Substitutions in a minibinder against a bacterial polymerase/histidinol phosphatase domain protein

The target is a bacterial polymerase/histidinol phosphatase N-terminal domain-containing protein.

Target sequence: MANVPHPLSEILLGVSSESCPNIMNFHCHTICSDGSLEPELLIAQASQRGLQHIAITDHHSTQAYHPMTEWLARRSNQGLPVPRLWSGLEISCLLKGCLVHVLALGFEVGHRALHTYNQNNSATGGSLQAKAVKEAIHEAGGLAVLAHPARYRVRHELLIDAAAELGFDAGEAWYDYDFQTNWHPTPFICEAIDDQLKGLGLMRTCGTDTHGFDLSGR

Starting binder sequence: MTEAERARSFAILDKLIALARRYALTQDLEDDLKNIVNLHMSDVRKGKVTLADVEEAERMVKFNLGLI

Modelled complex:
């Protein structure tokens, strides 16, 4: 059969509470949206820290990927270790009437299906619905991930169930809800989210949600 | 969109900016909601959204502010 798992799926099998921030990070921002790091500086920091896998998930923008791809090619040509860079995008949408963020991971950068969500702004009208966002991500070959499920007005148990019902692929299990300077997953709530995701057959991700200058923090 | 529907759409959206400013519990939520409202205003001017879309945005904003 032609149903080969997405390459990122095998990497996500290895995600644990110990993965972020030093081994894997699937949630961080550059100046291309609301972060502080220039794209090349962000990927240079990731390389120096020895990250194995990273995605940059700017809000409604993949502009960071051009300079980062060029930087990584130069470093790799020098024989120096580099992380594997996965495409990423953070999209605002409505799930159960709640305004949430969805990460698109591992999609084809520049794919036409994601054009609406790659305009440096939220979508409007029906394009804001989580179902429309998930379908666009899947058409572009990516995985749809519910970001930081416990950060919203609606309870995470309901949002995770709704995401699973809509066919989301994953949820962000390991996240710092206390916004600490030195990032670590918030006890108890992250385990509860991880357990619910596992029980629904969804994959789990992790990320710092970095907006500052240091990938080891928010 | 009729002229009456257009006028109603702008009236709804203008009020939503003030509600987001007054009631959003975090700066992040205020910014997200204001951005979405402003984009709907632009799309009304361009004819890209209907009154029904604007009314759905109104329900969404009020719900996320805890007003309904």
């Amino acid at each position: 059969m032609a149903n080969v798992p997405h390459p990122l799926s095998e990497i996500l099998l290895g995600v644990s509470s110990e993965s972020c921030p030093n081994i894997m990070n699937f949630h961080c921002h550059t100046i291309c949206s609301d972060g502080s790091l220039e794209p090349e500086l962000l990927i240079a920091q990731a390389s120096q820290r020895g990250l194995q896998h990273i995605a940059i998930t700017d809000h409604h923008s993949t502009q960071a990927y051009h300079p980062m791809t060029e930087w990584l090619a130069r470093r790799s040509n020098q024989g120096l270790p580099v992380p594997r860079l996965w495409s990423g995008l953070e999209i605002s949408c409505l799930l159960k009437g709640c305004l949430v963020h969805v990460l698109a991971l591992g999609f084809e950068v520049g794919h036409r299906a994601l054009h609406t969500y790659n305009q440096n702004n939220s979508a409007t009208g029906g394009s804001l619905q989580a179902k429309a966002v998930k379908e666009a991500i899947h058409e572009a070959g990516g995985l749809a991930v519910l970001a930081h499920p416990a950060r919203y007005r609606v309870r995470h148990e309901l949002l995770i169930d709704a995401a699973a019902e809509l066919g989301f692929d994953a949820g962000e299990a390991w996240y710092d809800y206390d916004f600490q300077t030195n990032w670590h997953p918030t006890p108890f709530i992250c385990e509860a989210i991880d357990d619910q995701l596992k029980g629904l057959g969804l994959m789990r991700t992790c990320g710092t949600d970095t907006h500052g200058f240091d990938l080891s923090g928010r | 969109m009729t002229e009456a529907e257009r006028a109603r759409s702008f009236a709804i959206l203008d009020k939503l900016i003030a509600l987001a400013r007054r009631y959003a519990l975090t700066q992040d939520l205020e910014d997200d909601l204001k951005n979405i409202v402003n984009l709907h205003m632009s799309d009304v001017r361009k004819g890209k959204v209907t009154l029904a879309d604007v009314e759905e945005a109104e329900r969404m904003v009020k719900f996320n502010l805890g007003l309904i």

All structures and binding effects described here were predicted by computation, and none was measured in a laboratory.

The first candidate, F63M+I68D, was predicted to be neutral. In the binder's third helix, Phe63 had rested against target Gly97 and Val154. Methionine kept the Gly97 contact, gave up Val154 and made a backbone hydrogen bond to target Arg153. At the binder's C-terminus, Ile68 had only grazed Arg153, and aspartate found no lasting partner. The small gains and losses may have cancelled, and the starting design remained the baseline.

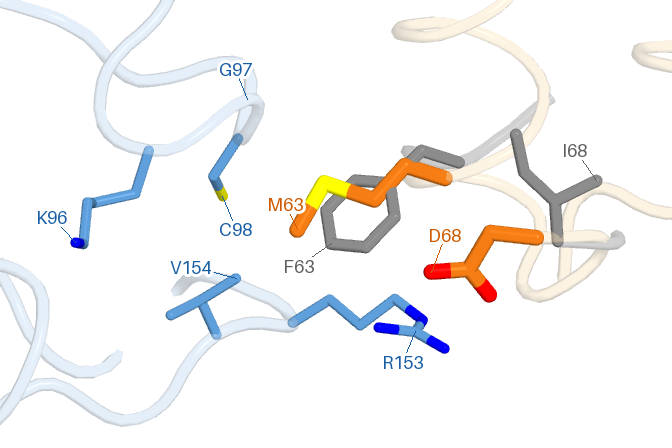
F63M+I68D near target Gly97, Arg153 and Val154, with old side chains in gray, new ones in orange and target residues in blue. The close-ups each come from a single predicted structure, whose polar contacts are dashed; the text follows the consensus of the predictions, so the two can differ.

N64R+I68L gave a poorer predicted binder and was dropped. Binder Asn64, in the third helix, had hydrogen bonded to the backbone of target Gly97 and Leu99 while lying against Cys98 and Leu99. The variant could not be placed reliably on the target, so its contacts are unknown. A short amide suits exposed backbone because it both donates and accepts hydrogen bonds, which makes the long arginine the likelier cause, although it was not tested alone.

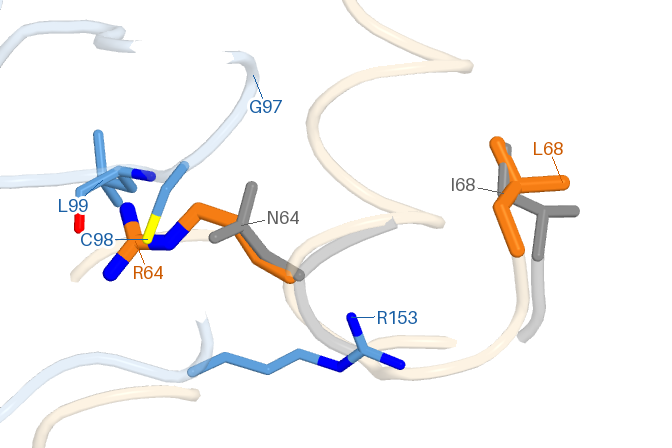
N64R+I68L laid onto the earlier design's pose, beside target Gly97, Cys98, Leu99 and Arg153.

With L25E+D28E, predicted binding was far stronger, and the pair entered the baseline. Binder Asp28, in the second helix, had formed a salt bridge with target Arg151. Glutamate, one methylene longer, kept that bridge and also reached target His101, packing and hydrogen bonding there despite approaching the like charges of target Glu90 and Asp209. Binder loop position 25 had no consistent contact before or after. The extra reach at 28 is thus the more visible explanation, but the two substitutions were not separated.

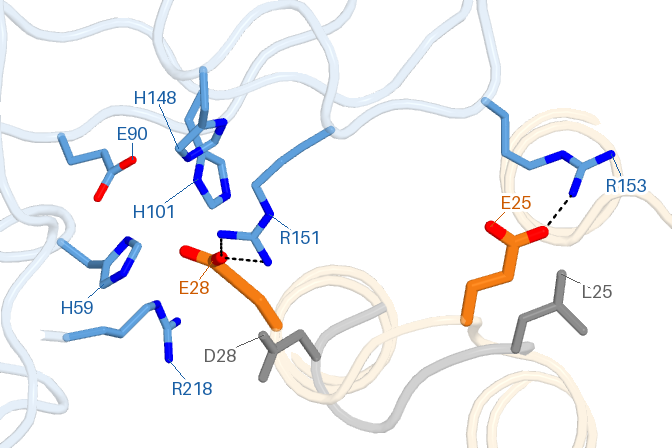
L25E+D28E with target residues including Glu90, His101, Arg151 and Arg153.

L33F was predicted to weaken binding greatly and was not kept. Both leucine and phenylalanine at this second-helix position lay against target Leu99, so the differences appeared elsewhere. Binder Glu28 left target His101 for a hydrogen bond to His211, and binder His40 lost its packing against target Thr124. The bulkier ring may have shifted how the whole helix sat on the target.

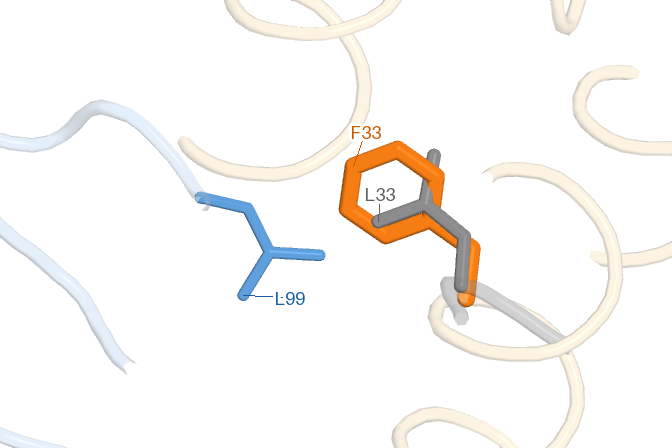
L33F next to target Leu99.

Predicted binding was also weaker with I36V, so isoleucine stayed. Binder Ile36, in the second helix, had touched target Leu99, whereas valine touched target Leu128 instead. A hydrogen bond gained between binder Asp43 and target Thr124 did not make up the difference. Valine is only one carbon smaller, which suggests that the fit against this hydrophobic patch is quite specific.

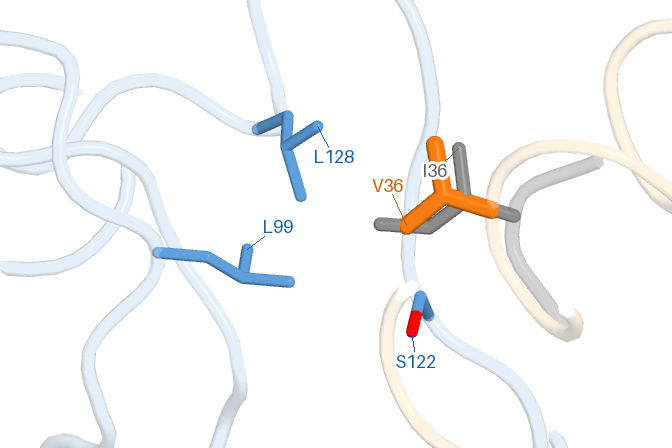
I36V with target Leu99, Ser122 and Leu128.

E28G+L39H was predicted to be deleterious, and the baseline stood. Glycine removed binder Glu28's interactions with target Arg151 and His101, and it also tends to destabilize helices. Farther along the second helix, histidine kept Leu39's contacts with target Asn121 and Thr124 and added a hydrogen bond to the Ser122 backbone. Binder His40 and Asp43 gained hydrogen bonds nearby, but binder Asn35 lost its own to Asn121 and Ser122. Either substitution could have contributed to the decline.

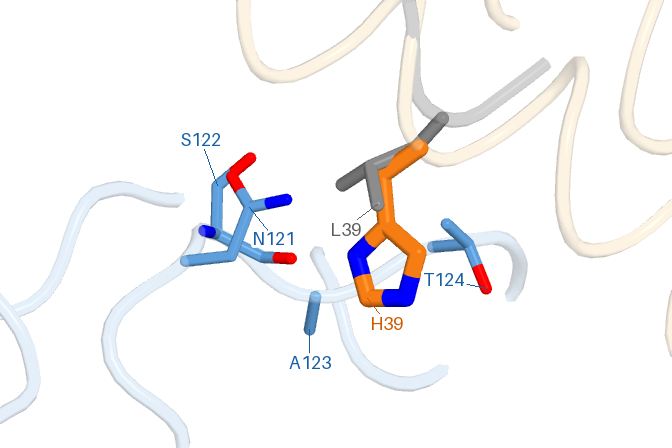
L39H beside target Asn121, Ser122, Ala123 and Thr124.

I36A produced a much poorer predicted binder and was set aside. Alanine no longer reached target Leu99 and only brushed target Ser122. Other contacts loosened too: binder Asp32 came away from Leu99, and binder Glu28 and Asn35 lost hydrogen bonds to target His101 and Asn121, respectively. The penalty grew from valine to alanine, as would be expected if hydrophobic bulk at 36 helps seat the helix.

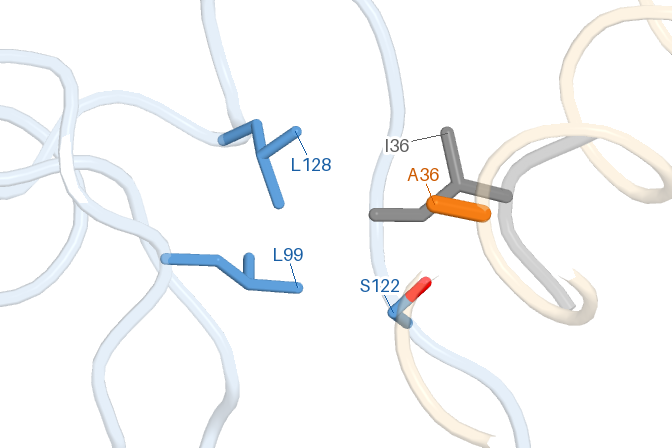
I36A with target Leu99, Ser122 and Leu128.

For D32L+N64I, predicted binding was far weaker, and neither substitution was retained. Binder Asp32, in the second helix, had hydrogen bonded to Ser92 and His101 on the target's strands, while binder Asn64 engaged the backbone of target Gly97 and Leu99. Leucine and isoleucine side chains cannot make such bonds and would probably leave those polar groups unsatisfied. No dependable bound arrangement emerged, and the cost cannot be divided between the two.

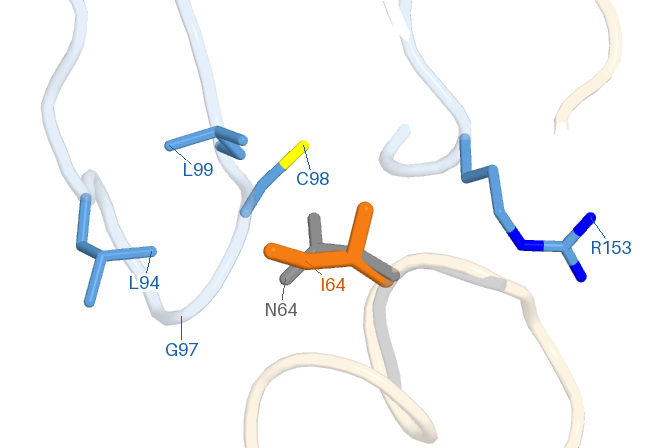
N64I laid onto the earlier design's pose, near target Gly97, Cys98 and Leu99.

M60A+F63I was predicted to strengthen binding and was carried forward. Both substitutions trimmed the third helix. Alanine still touched target Leu94, as Met60 had, and isoleucine lay against target Gly97 and Cys98 where Phe63 had met Gly97 and Val154. Binder His40, Asp43 and Asp53 gained contacts with the target loop at Thr124 and Gly125, while binder Glu28 left target His101 and binder Asp32 left target Leu99. Smaller side chains may have let the binder settle toward that loop.

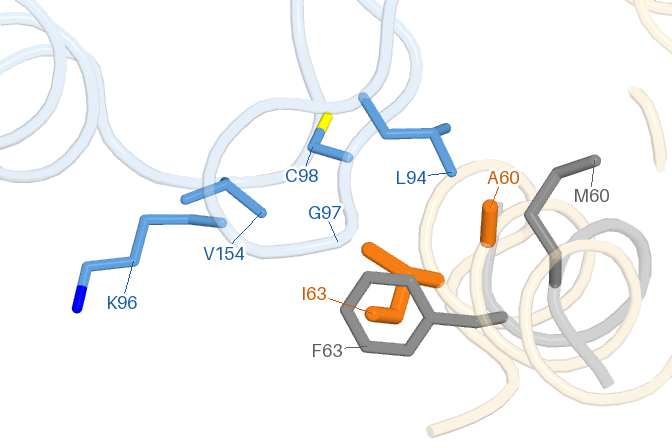
M60A+F63I with target Leu94, Gly97, Cys98 and Val154.

Against this baseline, H40Q+D43T was predicted to be strongly deleterious and was discarded. In the second helix, His40 had hydrogen bonded to the backbone of target Gly125, and Asp43 to target Thr124. Glutamine and threonine both touched Thr124 but reproduced neither bond, and binder Ile36 lost contact with target Leu128. Polarity alone was apparently insufficient here, perhaps because the shape of the ring or the reach of the carboxylate mattered.

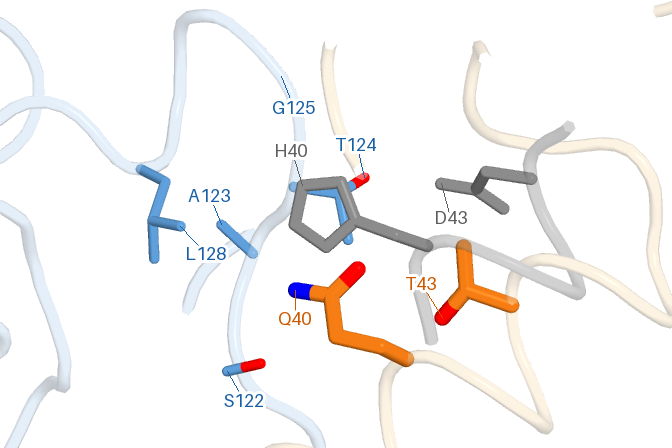
H40Q+D43T near target Thr124, Gly125 and Leu128.

I36Y+N64D was a far poorer predicted binder and went no further. Binder Ile36 had been nestled against target Leu99 and Leu128, and binder Asn64 had hydrogen bonded to the Leu99 backbone. The variant's position on the target was too uncertain to read new contacts from it. Tyrosine may have been too large for the patch, and aspartate lacks asparagine's side-chain hydrogen bond donor, so either could have been responsible.

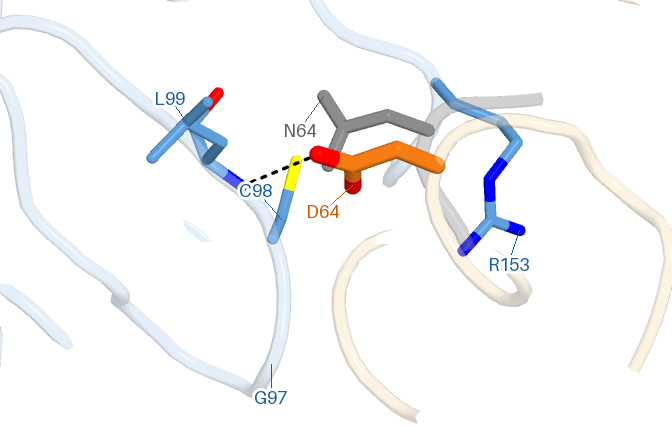
N64D beside target Gly97, Cys98, Leu99 and Arg153.

The single substitution L39S was predicted to be beneficial and joined the baseline. Binder Leu39 had leaned on target Asn121 and Ser122, a polar stretch of loop. Serine instead hydrogen bonded to both the backbone and side chain of Ser122, which plausibly suited that surface better. Binder Asp32 also gained a hydrogen bond to target His101. The improvement came even though some contacts disappeared, including the bond from binder His40 to target Gly125.

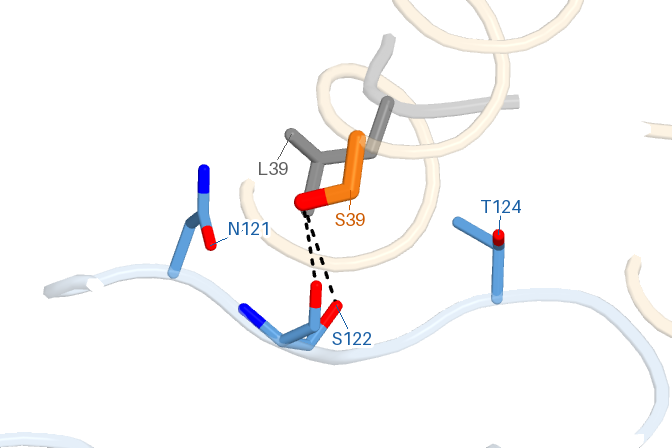
L39S with target Asn121, Ser122 and Thr124.

E28R left predicted binding about the same, so glutamate was kept. By now, binder Glu28 formed salt bridges with target Arg151 and Arg218 while sitting near the acidic Asp34 and Asp209. Arginine instead faced like charges at Arg151 and Arg218, but packed against and hydrogen bonded to target His211. This region of mixed charge seems to offer a long side chain of either sign both an advantage and a cost.

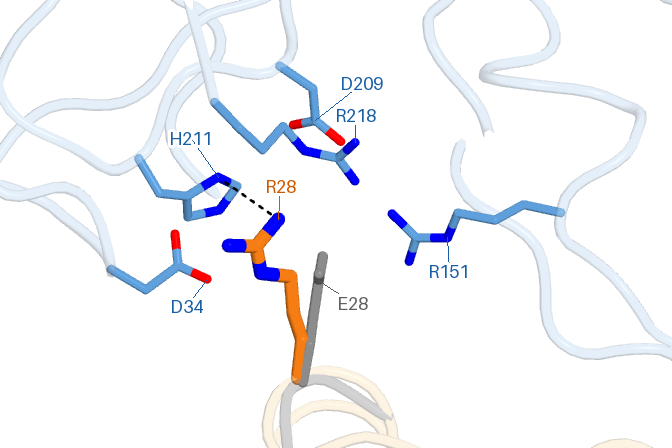
E28R among target Asp34, Arg151, Asp209, His211 and Arg218.

E25Y+L65D was predicted to weaken binding, leaving the baseline unchanged. Binder Glu25 had by this stage acquired a salt bridge with target Arg153, which tyrosine replaced with simple packing. Position 65, in the binder's third helix, only skimmed Arg153 as either leucine or aspartate. Among other shifts, binder Ser39 lost its bond to the side chain of target Ser122. The missing charge pair may explain the result, but so may aspartate's poor fit in a helix.

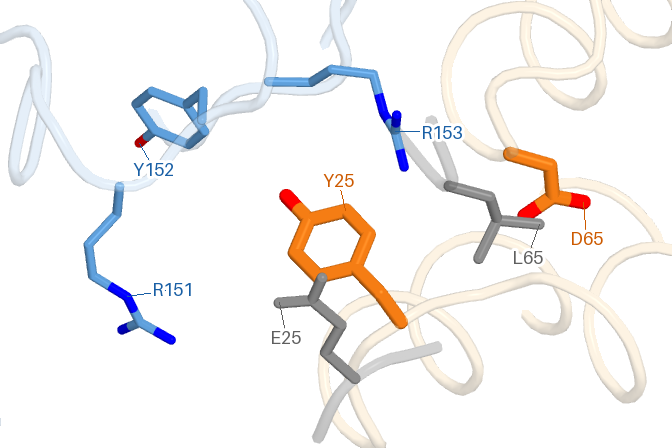
E25Y+L65D near target Arg151, Tyr152 and Arg153.

H40S+V49S made a poorer predicted binder and was not adopted. Binder His40 had rested on target Thr124, which serine scarcely reached. Val49, in a binder loop, had made glancing contact with target Thr124 and Gly125, and serine there made none that persisted. Binder Asp53 and Ala60 also came away from target Gly125 and Leu99, respectively. Together, the smaller residues probably left too little surface against the target loop.

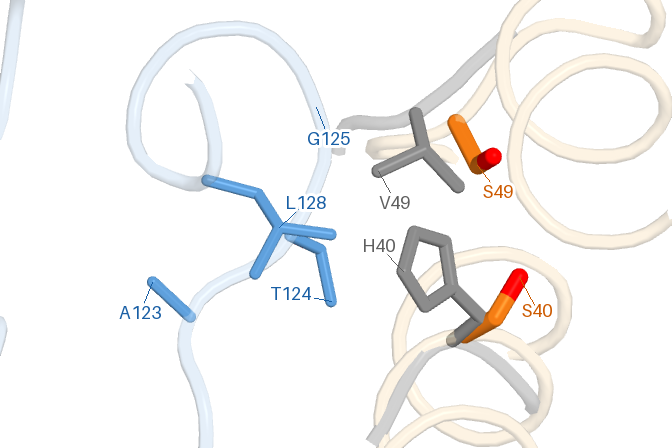
H40S+V49S with target Ala123, Thr124, Gly125 and Leu128.

E25D was predicted to be neutral, and Glu25 remained. Aspartate preserved the salt bridge with target Arg153 despite being shorter. A binder loop and a flexible arginine can presumably absorb that small difference in reach.

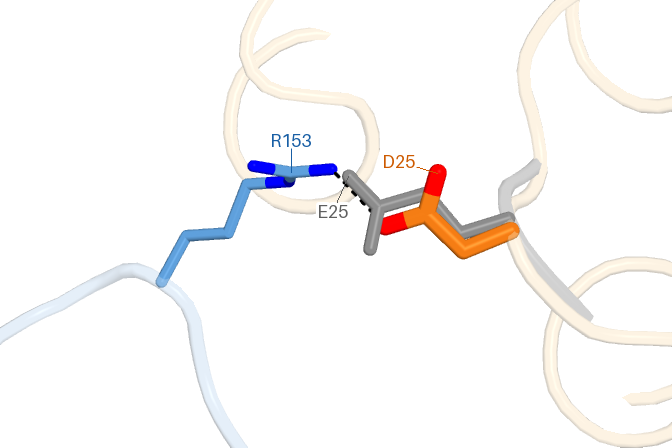
E25D beside target Arg153.

Predicted binding was weaker with D32N+I36H, which was dropped. Binder Asp32 had hydrogen bonded to target Ser92 and His101, whereas asparagine made only marginal contact with His101. Histidine at 36 kept isoleucine's contact with target Leu99 and added Leu128, but put a polar ring against those hydrophobic side chains. The lost carboxylate, the poorer chemical match at 36, or both could account for the outcome.

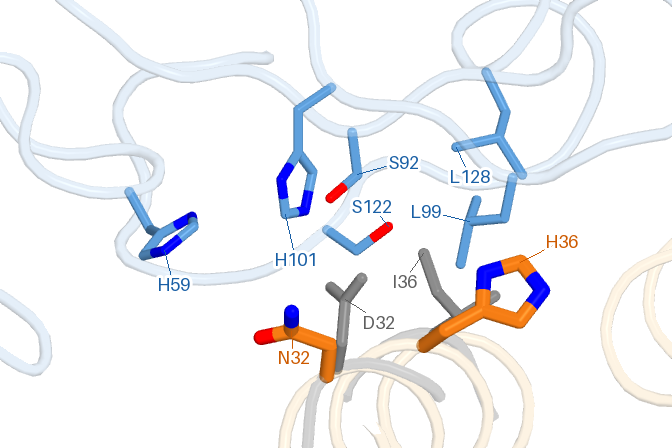
D32N+I36H with target Ser92, Leu99, His101 and Leu128.

N35A+H40Y made no appreciable difference to predicted binding, and the baseline held. Alanine removed binder Asn35's hydrogen bond to the backbone of target Ser122. Tyrosine kept His40's contact with target Thr124, extended to Leu128 and hydrogen bonded to the Gly125 backbone. A gain at 40 may have offset a loss at 35, or both substitutions may have mattered little.

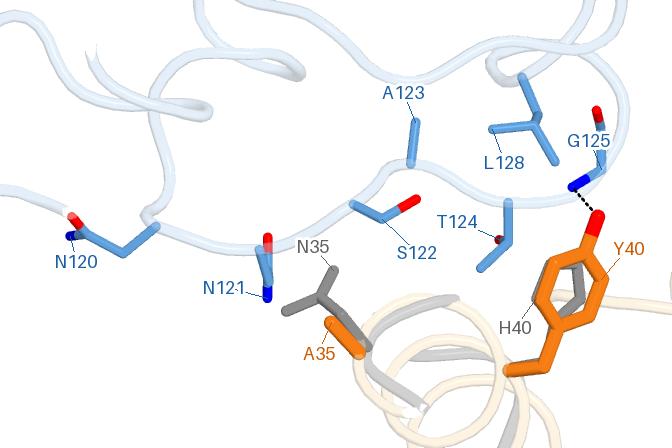
N35A+H40Y near target Ser122, Thr124, Gly125 and Leu128.

The best design overall carried L25E+D28E+L39S+M60A+F63I. It was a far better predicted binder than the starting design, and its interface was modelled with confidence.

Final binder sequence: MTEAERARSFAILDKLIALARRYAETQELEDDLKNIVNSHMSDVRKGKVTLADVEEAERAVKINLGLI

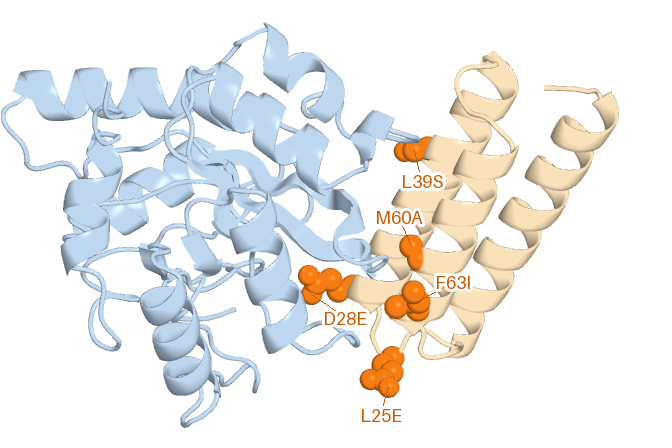
The whole final complex, with the target in pale blue, the binder in pale orange and the side chains that differ from the start as orange spheres.

For this target, the predictions favor a closely fitted hydrophobic contact at target Leu99, surrounded by specific polar interactions. On the binder, that means isoleucine at 36 against Leu99, leucine rather than phenylalanine at 33, aspartate at 32 for target Ser92 and His101, and asparagine at 64 for the Leu99 backbone. The evidence for 33 and 36 includes single substitutions, whereas Asp32 and Asn64 were only ever replaced as part of a pair.

Along the target loop from Asn121 to Gly125, the predictions favor a small hydrogen-bonding serine at binder position 39 and, less certainly, a ring such as histidine or tyrosine at 40 with aspartate at 43. Near the target's arginines, they favor an acidic residue of either length at binder position 25 and a long side chain at 28, where glutamate and arginine fared alike. In the binder's third helix, the compact Ala60 and Ile63 were preferred as a pair. The changes to avoid are shrinking Ile36, putting a bulky ring at 33, and combinations that disturb the hydrogen bonding of binder residues 32, 43 and 64 or remove the ring at 40.